Mutational analysis of a minibinder against a plasmid recombination enzyme

The target is a plasmid recombination enzyme from Bacillota.

Target sequence: MERTISAMVGKGSVNHNSRKFKAENVDGERSYLNIDYCNEPIKKIYHELFDEALKRYNEKQTRADRRIENYYEKIRNSKQEKPFHELILQIGDKENMSAESENGQLARQILDEYYRGFQERNPYLKVFSAHLHMDEATPHLHIDFVPFTTGSKRGLDTRVSLKQALAAQGFKGGTRGNRFTN

Starting binder: MKTYEERLREAEAELERKMKTPDHIMQMLISQAISIIRLVGGFESWRVDADPEKRVVRLILRR

Predicted starting complex, target first:
């Protein structure tokens, strides 16, 4: 028996993940098996993460046009960073794996256990929305998070940065010269 | 023979080699997939299918 574990970047549709709007590929009869771990407003998370760093940054700006009124809006309009990212994890060993089968229920248990440890393993990826779906073709988990770094020397000292958040967790990427010689 | 933990370390290393200089996003995806393998239990063989352009990592385990 094969078992497929998939990890991928998602589109980040919080309404779809929370099942506020049913998509065509959703079997509503199985929605009762879903788990909604959290669904906090992203702006609340931005306030929790960044308000103090924003205050410190703005206090240093002598020009009013350098001050940031709304950090979430600044990031939402940025070409450099996205306001949040989505991780999708899926367990299925064949197409059309039934969520009600023993294999589907085992996948549900594994994804649930994986998620409950996620934030501890990923301290720089602040989760604000997370849902386990059993009402689609295969069991899968959506995790939406705001990536941040602390101790930054430029901009806010705590700021949005996917690259630096992942680097702080050891995901620095390879260097082209070094990797090509390996 | 090899322990389960040794098999996990080998799977992670092979994923990194096959992708050749994975970027930070792909490294994170590999790490999350490996975290799930630790929960799945024993397997005898495995293969990897990764697509860096689509930002997808798949591990196919056989018992």
């Amino acid at each position: 028996m094969e078992r497929t574990i998939s990890a991928m970047v998602g589109k980040g549709s919080v309404n779809h993940n929370s099942r506020k709007f049913k998509a065509e590929n959703v079997d509503g009869e199985r929605s009762y098996l879903n788990i909604d771990y959290c669904n906090e407003p992203i702006k609340k998370i931005y306030h929790e993460l960044f308000d103090e760093a924003l205050k410190r940054y703005n206090e240093k700006q002598t020009r009013a046009d350098r001050r940031i009124e709304n950090y979430y809006e600044k990031i939402r309009n940025s070409k450099q960073e996205k306001p949040f990212h989505e991780l999708i994890l899926q367990i299925g060993d064949k197409e059309n794996m039934s969520a009600e089968s023993e294999n589907g229920q085992l996948a549900r248990q594994i994804l649930d256990e994986y998620y409950r440890g996620f934030q501890e393993r990923n301290p720089y990826l602040k989760v604000f929305s997370a849902h386990l779906h059993m009402d689609e073709a295969t069991p899968h988990l959506h995790i939406d998070f705001v990536p941040f770094t602390t101790g930054s020397k430029r901009g806010l000292d705590t700021r949005v940065s996917l690259k630096q958040a992942l680097a702080a967790q050891g995901f620095k990427g390879g260097t082209r010269g070094n990797r090509f010689t390996n | 023979m090899k322990t389960y933990e040794e098999r996990l370390r080998e799977a992670e290393a092979e994923l990194e080699r096959k992708m050749k200089t994975p970027d930070h996003i792909m490294q994170m995806l590999i790490s999350q997939a490996i975290s799930i393998i630790r929960l799945v239990g024993g397997f005898e063989s495995w293969r990897v299918d990764a697509d860096p352009e689509k930002r997808v990592v798949r591990l196919i385990l056989r018992r």

All structures and binding outcomes here come from computational prediction, not from measurement.

The first mutant changes I to A at position 36, R to L at 47, V to I at 57 and R to M at 58. Binder I36 rests against target I5, L89, I91 and Y114, R47 grazes target E2, V57 pairs backbones with target A7, and R58 contacts target T4 and S6. One would expect this mutant to bind far more weakly than the starting design, which remains the incumbent. No reliable pose emerges. Alanine may underfill the hydrophobic site around position 36, although no mutation is isolated.

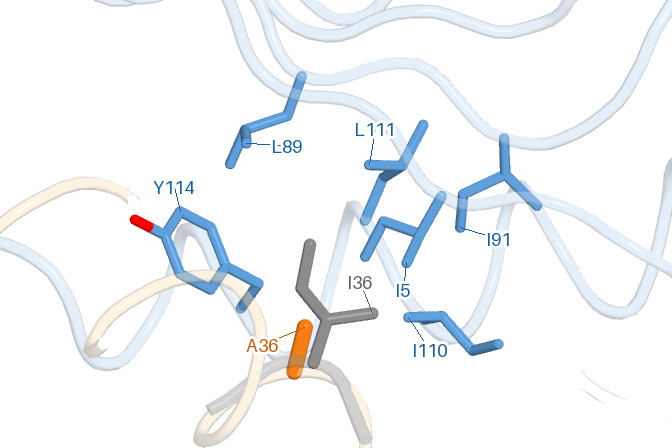
I to A at position 36 near target I5, L89, I91 and Y114, with the old side chain gray, the new one orange and target residues blue. Throughout, dashed lines are the polar contacts of just the one model drawn; the text counts only contacts that most of the models share.

The binder is next altered by M to F at position 28, which touches target L87, L166 and F171, and I to V at 36. Its predicted grip stays about the same, so neither is kept. Phenylalanine also reaches target F118 and L125, and valine retains isoleucine's partners, but binder Q32 loses its hydrogen bond to target N122, perhaps offsetting any gain.

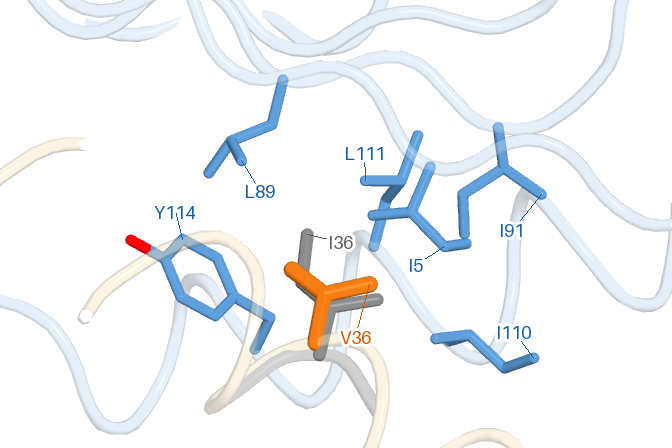
I to V at position 36, with target I5, L89, I91 and Y114.

Another mutant combines H to P at position 24, M to F at 28, I to L at 36 and R to E at 55. Binder H24 lies against target K163, L166 and F171, while R55 contacts target V9 and pairs with its backbone. The mutant wins on predicted affinity and becomes the incumbent, carrying all four mutations forward. Proline trades target K163 for K172, phenylalanine again reaches F118 and L125, leucine loses I91, and glutamate preserves the backbone pairing. New contacts with target T175, R179 and N182 may contribute, but the credit cannot be divided.

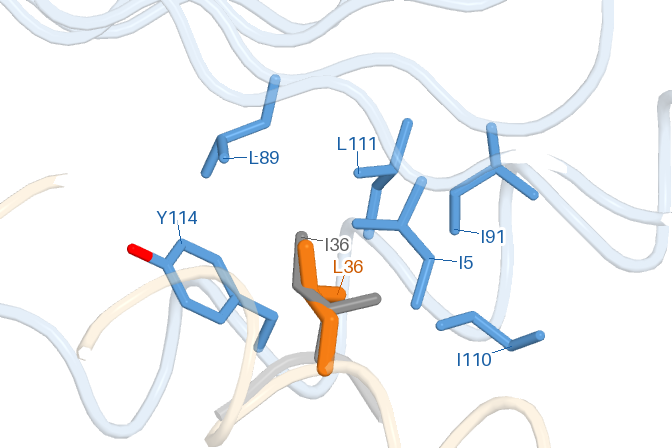
I to L at position 36, with target I5, L89, I91 and Y114.

Next come F to L at position 28, in the hydrophobic pocket just described, and L to R at 61, whose backbone bonds to target R3. One would expect weaker binding than the incumbent's. The pose shifts, and leucine touches only target F145 and L166. Arginine keeps the backbone bond but brings positive charge close to target R3, so repulsion and poorer pocket filling are both plausible causes.

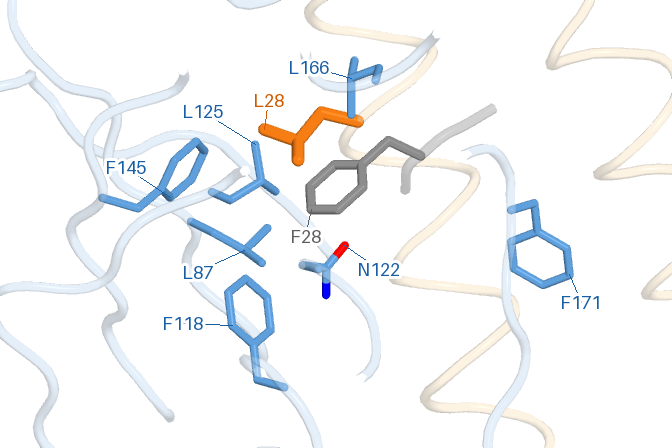
F to L at position 28, with target L87, F118, L125, F145, L166 and F171.

The binder then receives I to Q at position 37, which skims target I5, and R to H at 63, which bonds to the backbone of target M1 and sits near the like-charged R3. Its modelled grip is essentially unchanged, and the incumbent stands. Glutamine contacts target I5 and histidine hydrogen-bonds to R3, but lost contacts with target F180 and N182 may cancel these gains.

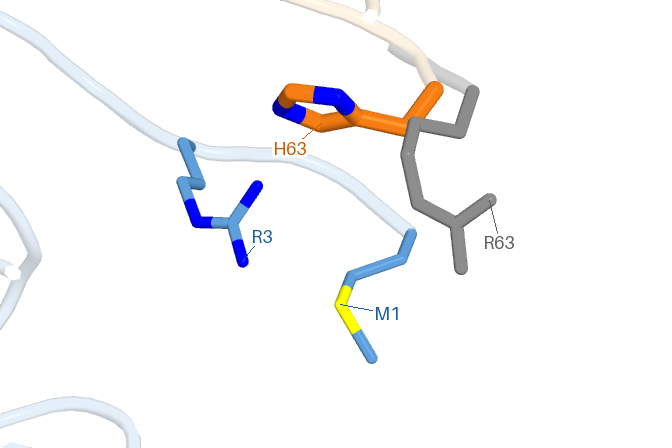
R to H at position 63, with target M1 and R3.

A further mutant carries L to I at position 29, Q to Y at 32, W to H at 46 and A to Q at 50. The old residues touch, respectively, target A7 and M8, Y114, N182, and F180. Against the incumbent, it loses heavily on predicted affinity. Isoleucine exchanges target M8 for V9, and tyrosine adds L87, F118 and N122 but forfeits the hydrogen bond to Y114. Positions 46 and 50 disengage and backbone bonds to target T175 disappear, which may outweigh tyrosine's added packing.

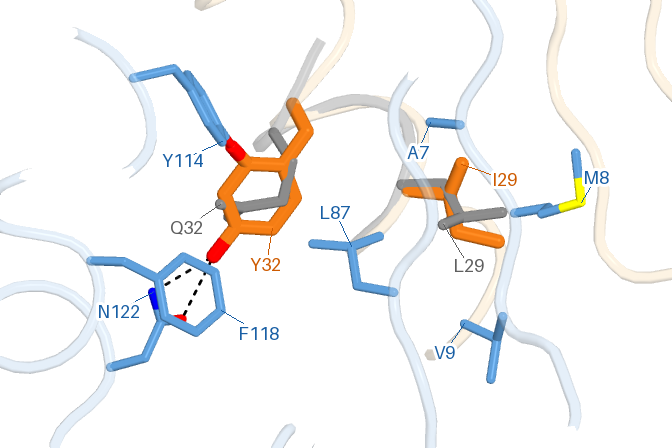
Q to Y at position 32 and L to I at 29, with target A7, M8, V9, Y114 and F118.

The following mutations are F to Y at position 28, L to R at 36, E to A at 53 and E to M at 55. The first two occupy the hydrophobic sites, while binder E53 brushes target R176 and E55 pairs with target V9. This mutant should bind far more weakly than the incumbent, according to the prediction. No dependable pose is found. Burying a charge at 36 and a hydroxyl at 28 is probably costly.

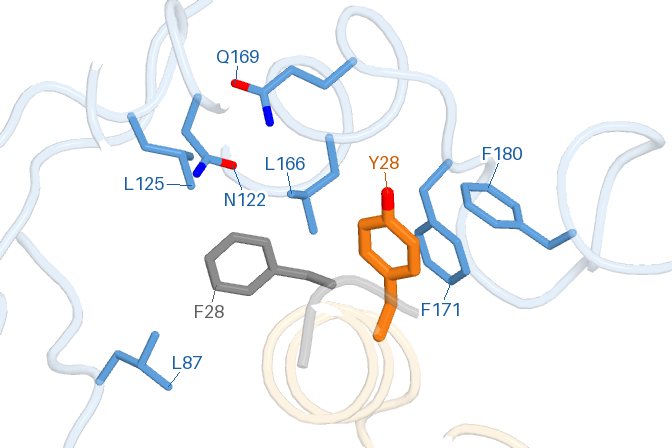
F to Y at position 28, with target L87, N122, L125, L166 and F171.

The binder is altered by P to G at position 24, which meets target L166, F171 and K172, and A to V at 50, which contacts and pairs backbones with target F180. Its predicted grip loosens, and both are dropped. Glycine hardly reaches the target and valine makes no lasting contact. Removing proline's ring may sacrifice both packing and rigidity.

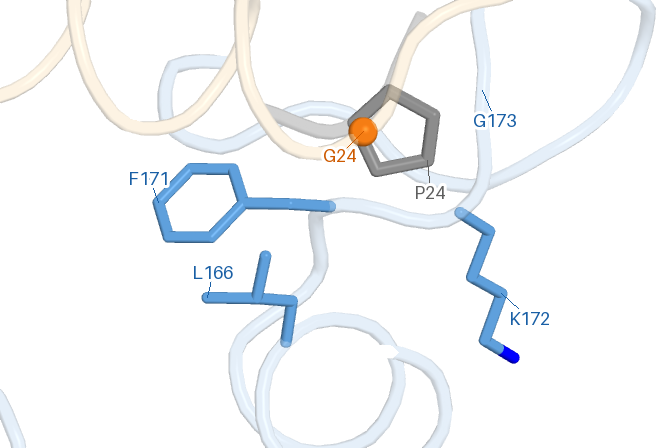
P to G at position 24, with target L166, F171, K172 and G173.

Another mutant has W to N at position 46, E to L at 55, V to A at 56 and R to V at 62. The old residues engage target N182, V9, M8 and E2 respectively, the last through a salt bridge. It loses to the incumbent on computed affinity. Asparagine disengages, and in a shifted pose leucine meets target I91 and L106, while alanine and valine bond to the backbones of G92 and E86. Loss of the original strand pairing and salt bridge is a likely cause.

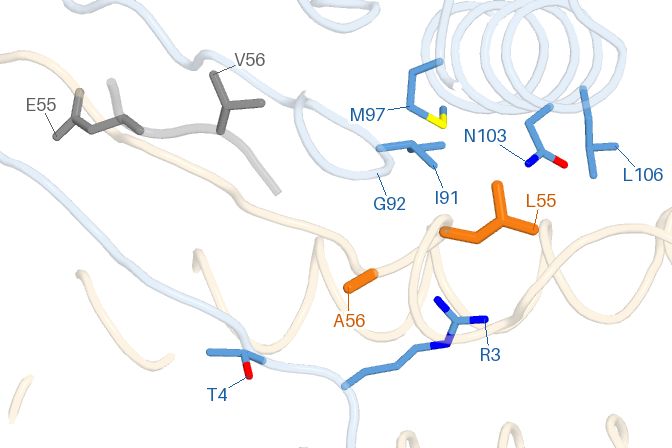
E to L at position 55 and V to A at 56, with the old binder overlaid on the new pose near target I91, G92 and L106.

Next are L to A at position 39, V to L at 48, V to I at 56 and L to R at 59. Binder L39 covers target I110, E113 and Y114, V48 touches target T181 and N182, V56 meets target M8, and L59 pairs with target I5. One would expect much weaker binding than the incumbent's. The pose moves: alanine loses target I110, leucine at 48 meets I5, and positions 56 and 59 detach. Arginine probably suits the nonpolar surroundings of target I5 poorly.

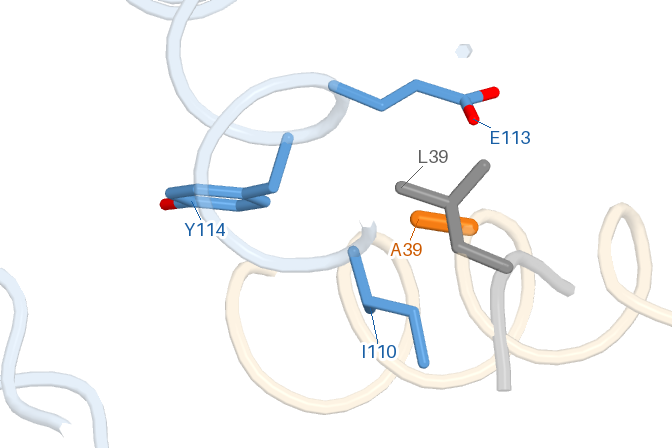
L to A at position 39, with target I110, E113 and Y114.

The binder then takes P to S at position 22, F to M at 28, W to E at 46 and A to L at 50. Binder P22 lightly touches target G173 to T175, F28 fills its pocket, and W46 and A50 meet target N182 and F180. Its predicted grip loosens sharply, so the incumbent stays. Serine bonds to the backbone of target G174, but methionine retains only L166 and F171, glutamate approaches the like-charged E2, and leucine disengages. Any of these three could contribute.

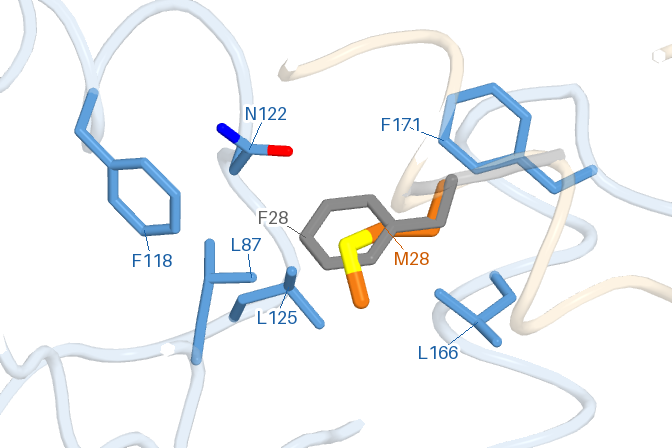
F to M at position 28, with target L87, F118, L125, L166 and F171.

A further mutant joins K to E at position 20, D to N at 23, L to V at 36 and R to N at 63. Binder K20 grazes target G174, D23 engages target T175 and R176, L36 touches target I5, L89 and Y114, and R63 lies by target M1 and R3. It wins on predicted affinity and becomes the incumbent. Positions 20 and 23 make only faint contact, and valine keeps leucine's partners. Asparagine at 63 keeps the backbone bond to target M1 without the charge clash, and binder G42 and R58 gain hydrogen bonds to target R3 and S6. Relieved repulsion may help, although the earlier mutant with histidine at 63 only tied.

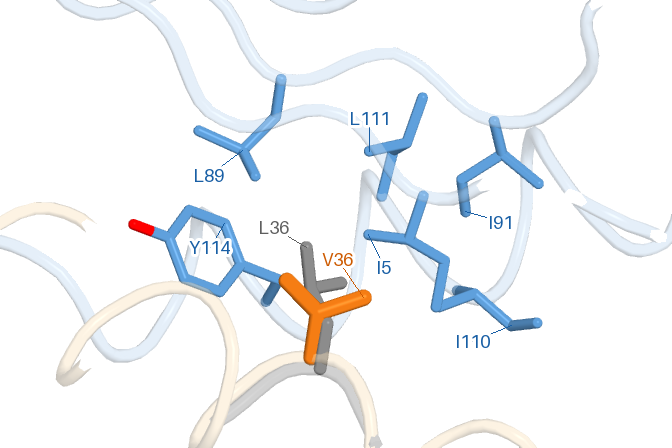
L to V at position 36, with target I5, L89, I91 and Y114.

P to S at position 22, beside target G173 and G174, now accompanies I to L at 37, which has no stable target contact. One would expect tighter binding than the incumbent's, and both mutations are kept. Serine bonds to the backbone of target G174, leucine reaches I5, and binder V36, V40 and L61 gain contacts with target I91, I110 and I5 respectively. Closer hydrophobic packing plausibly helps; serine also appeared in a losing mutant, so its own share is uncertain.

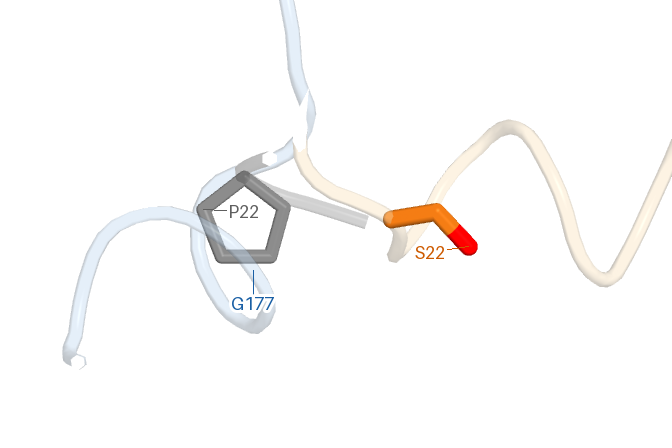
P to S at position 22, with the old binder overlaid on the new pose and target G177 drawn.

The binder is altered by Q to D at position 27, L to K at 29, L to F at 39 and R to M at 58. The old residues engage, in order, target F171 to G173, A7 and M8, I110 with E113 and Y114, and T4 and S6. Its modelled grip loosens greatly relative to the incumbent. Aspartate retains only a bond to target G173, lysine lies against nonpolar A7, M8 and V9, phenylalanine loses I110, and methionine loses S6. The damage is probably cumulative.

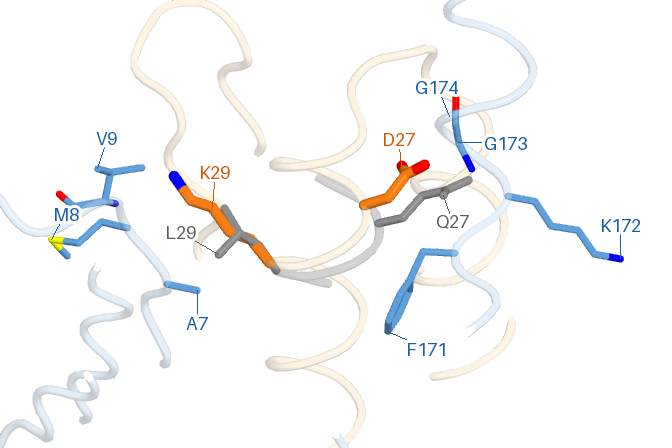
Q to D at position 27 and L to K at 29, with target A7, M8, V9 and F171 to G174.

Another mutant introduces F to Y at position 28 in the pocket, V to L at 40 against target I110, and L to N at 59 and L to M at 61, which both touch target I5 and pair with its strand. It loses to the incumbent on predicted affinity by a wide margin. In a shifted pose, tyrosine hydrogen-bonds to target N122 but loses L87 and F118, and leucine at 40 adds I5 and I91. Asparagine detaches and methionine moves to target V9, suggesting that the strand pairing has slipped.

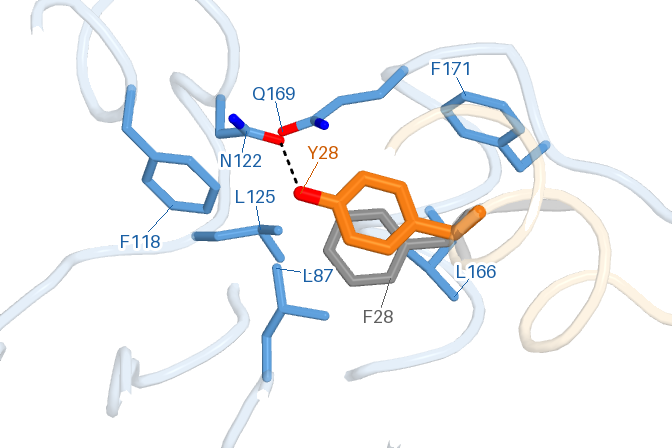
F to Y at position 28, with target L87, F118, N122, L125, L166 and F171.

The best design is therefore the mutant that added S22 and L37, and it is predicted to bind far better than the start. It also carries E20, N23, P24, F28, V36, E55 and N63.

Final binder: MKTYEERLREAEAELERKMETSNPIMQFLISQAISVLRLVGGFESWRVDADPEKEVVRLILRN

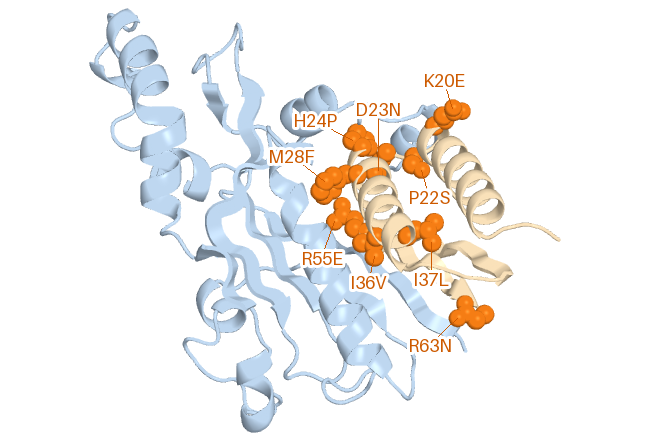
The final complex, with the target pale blue, the binder pale orange and side chains that differ from the start as orange spheres.

The predictions favor a helix with hydrophobic side chains facing the target: phenylalanine at 28 among target L87, F118, L125, L166 and F171, a branched aliphatic residue at 36 against target I5, L89, I91 and Y114, and leucines at 29, 37 and 39. Glutamines at 27 and 32 supply hydrogen bonds, while S22 and P24 meet the target loop around G173. They also favor a strand spanning binder positions 55 to 63, paired with target M1 to V9, with leucines at 59 and 61 and arginines at 58 and 62 for target S6 and E2. Since mutations were always tested in groups, the warnings are inferences: avoid replacing F28, placing alanine or charge at 36, putting polar residues at 59, and adding positive charge near target R3.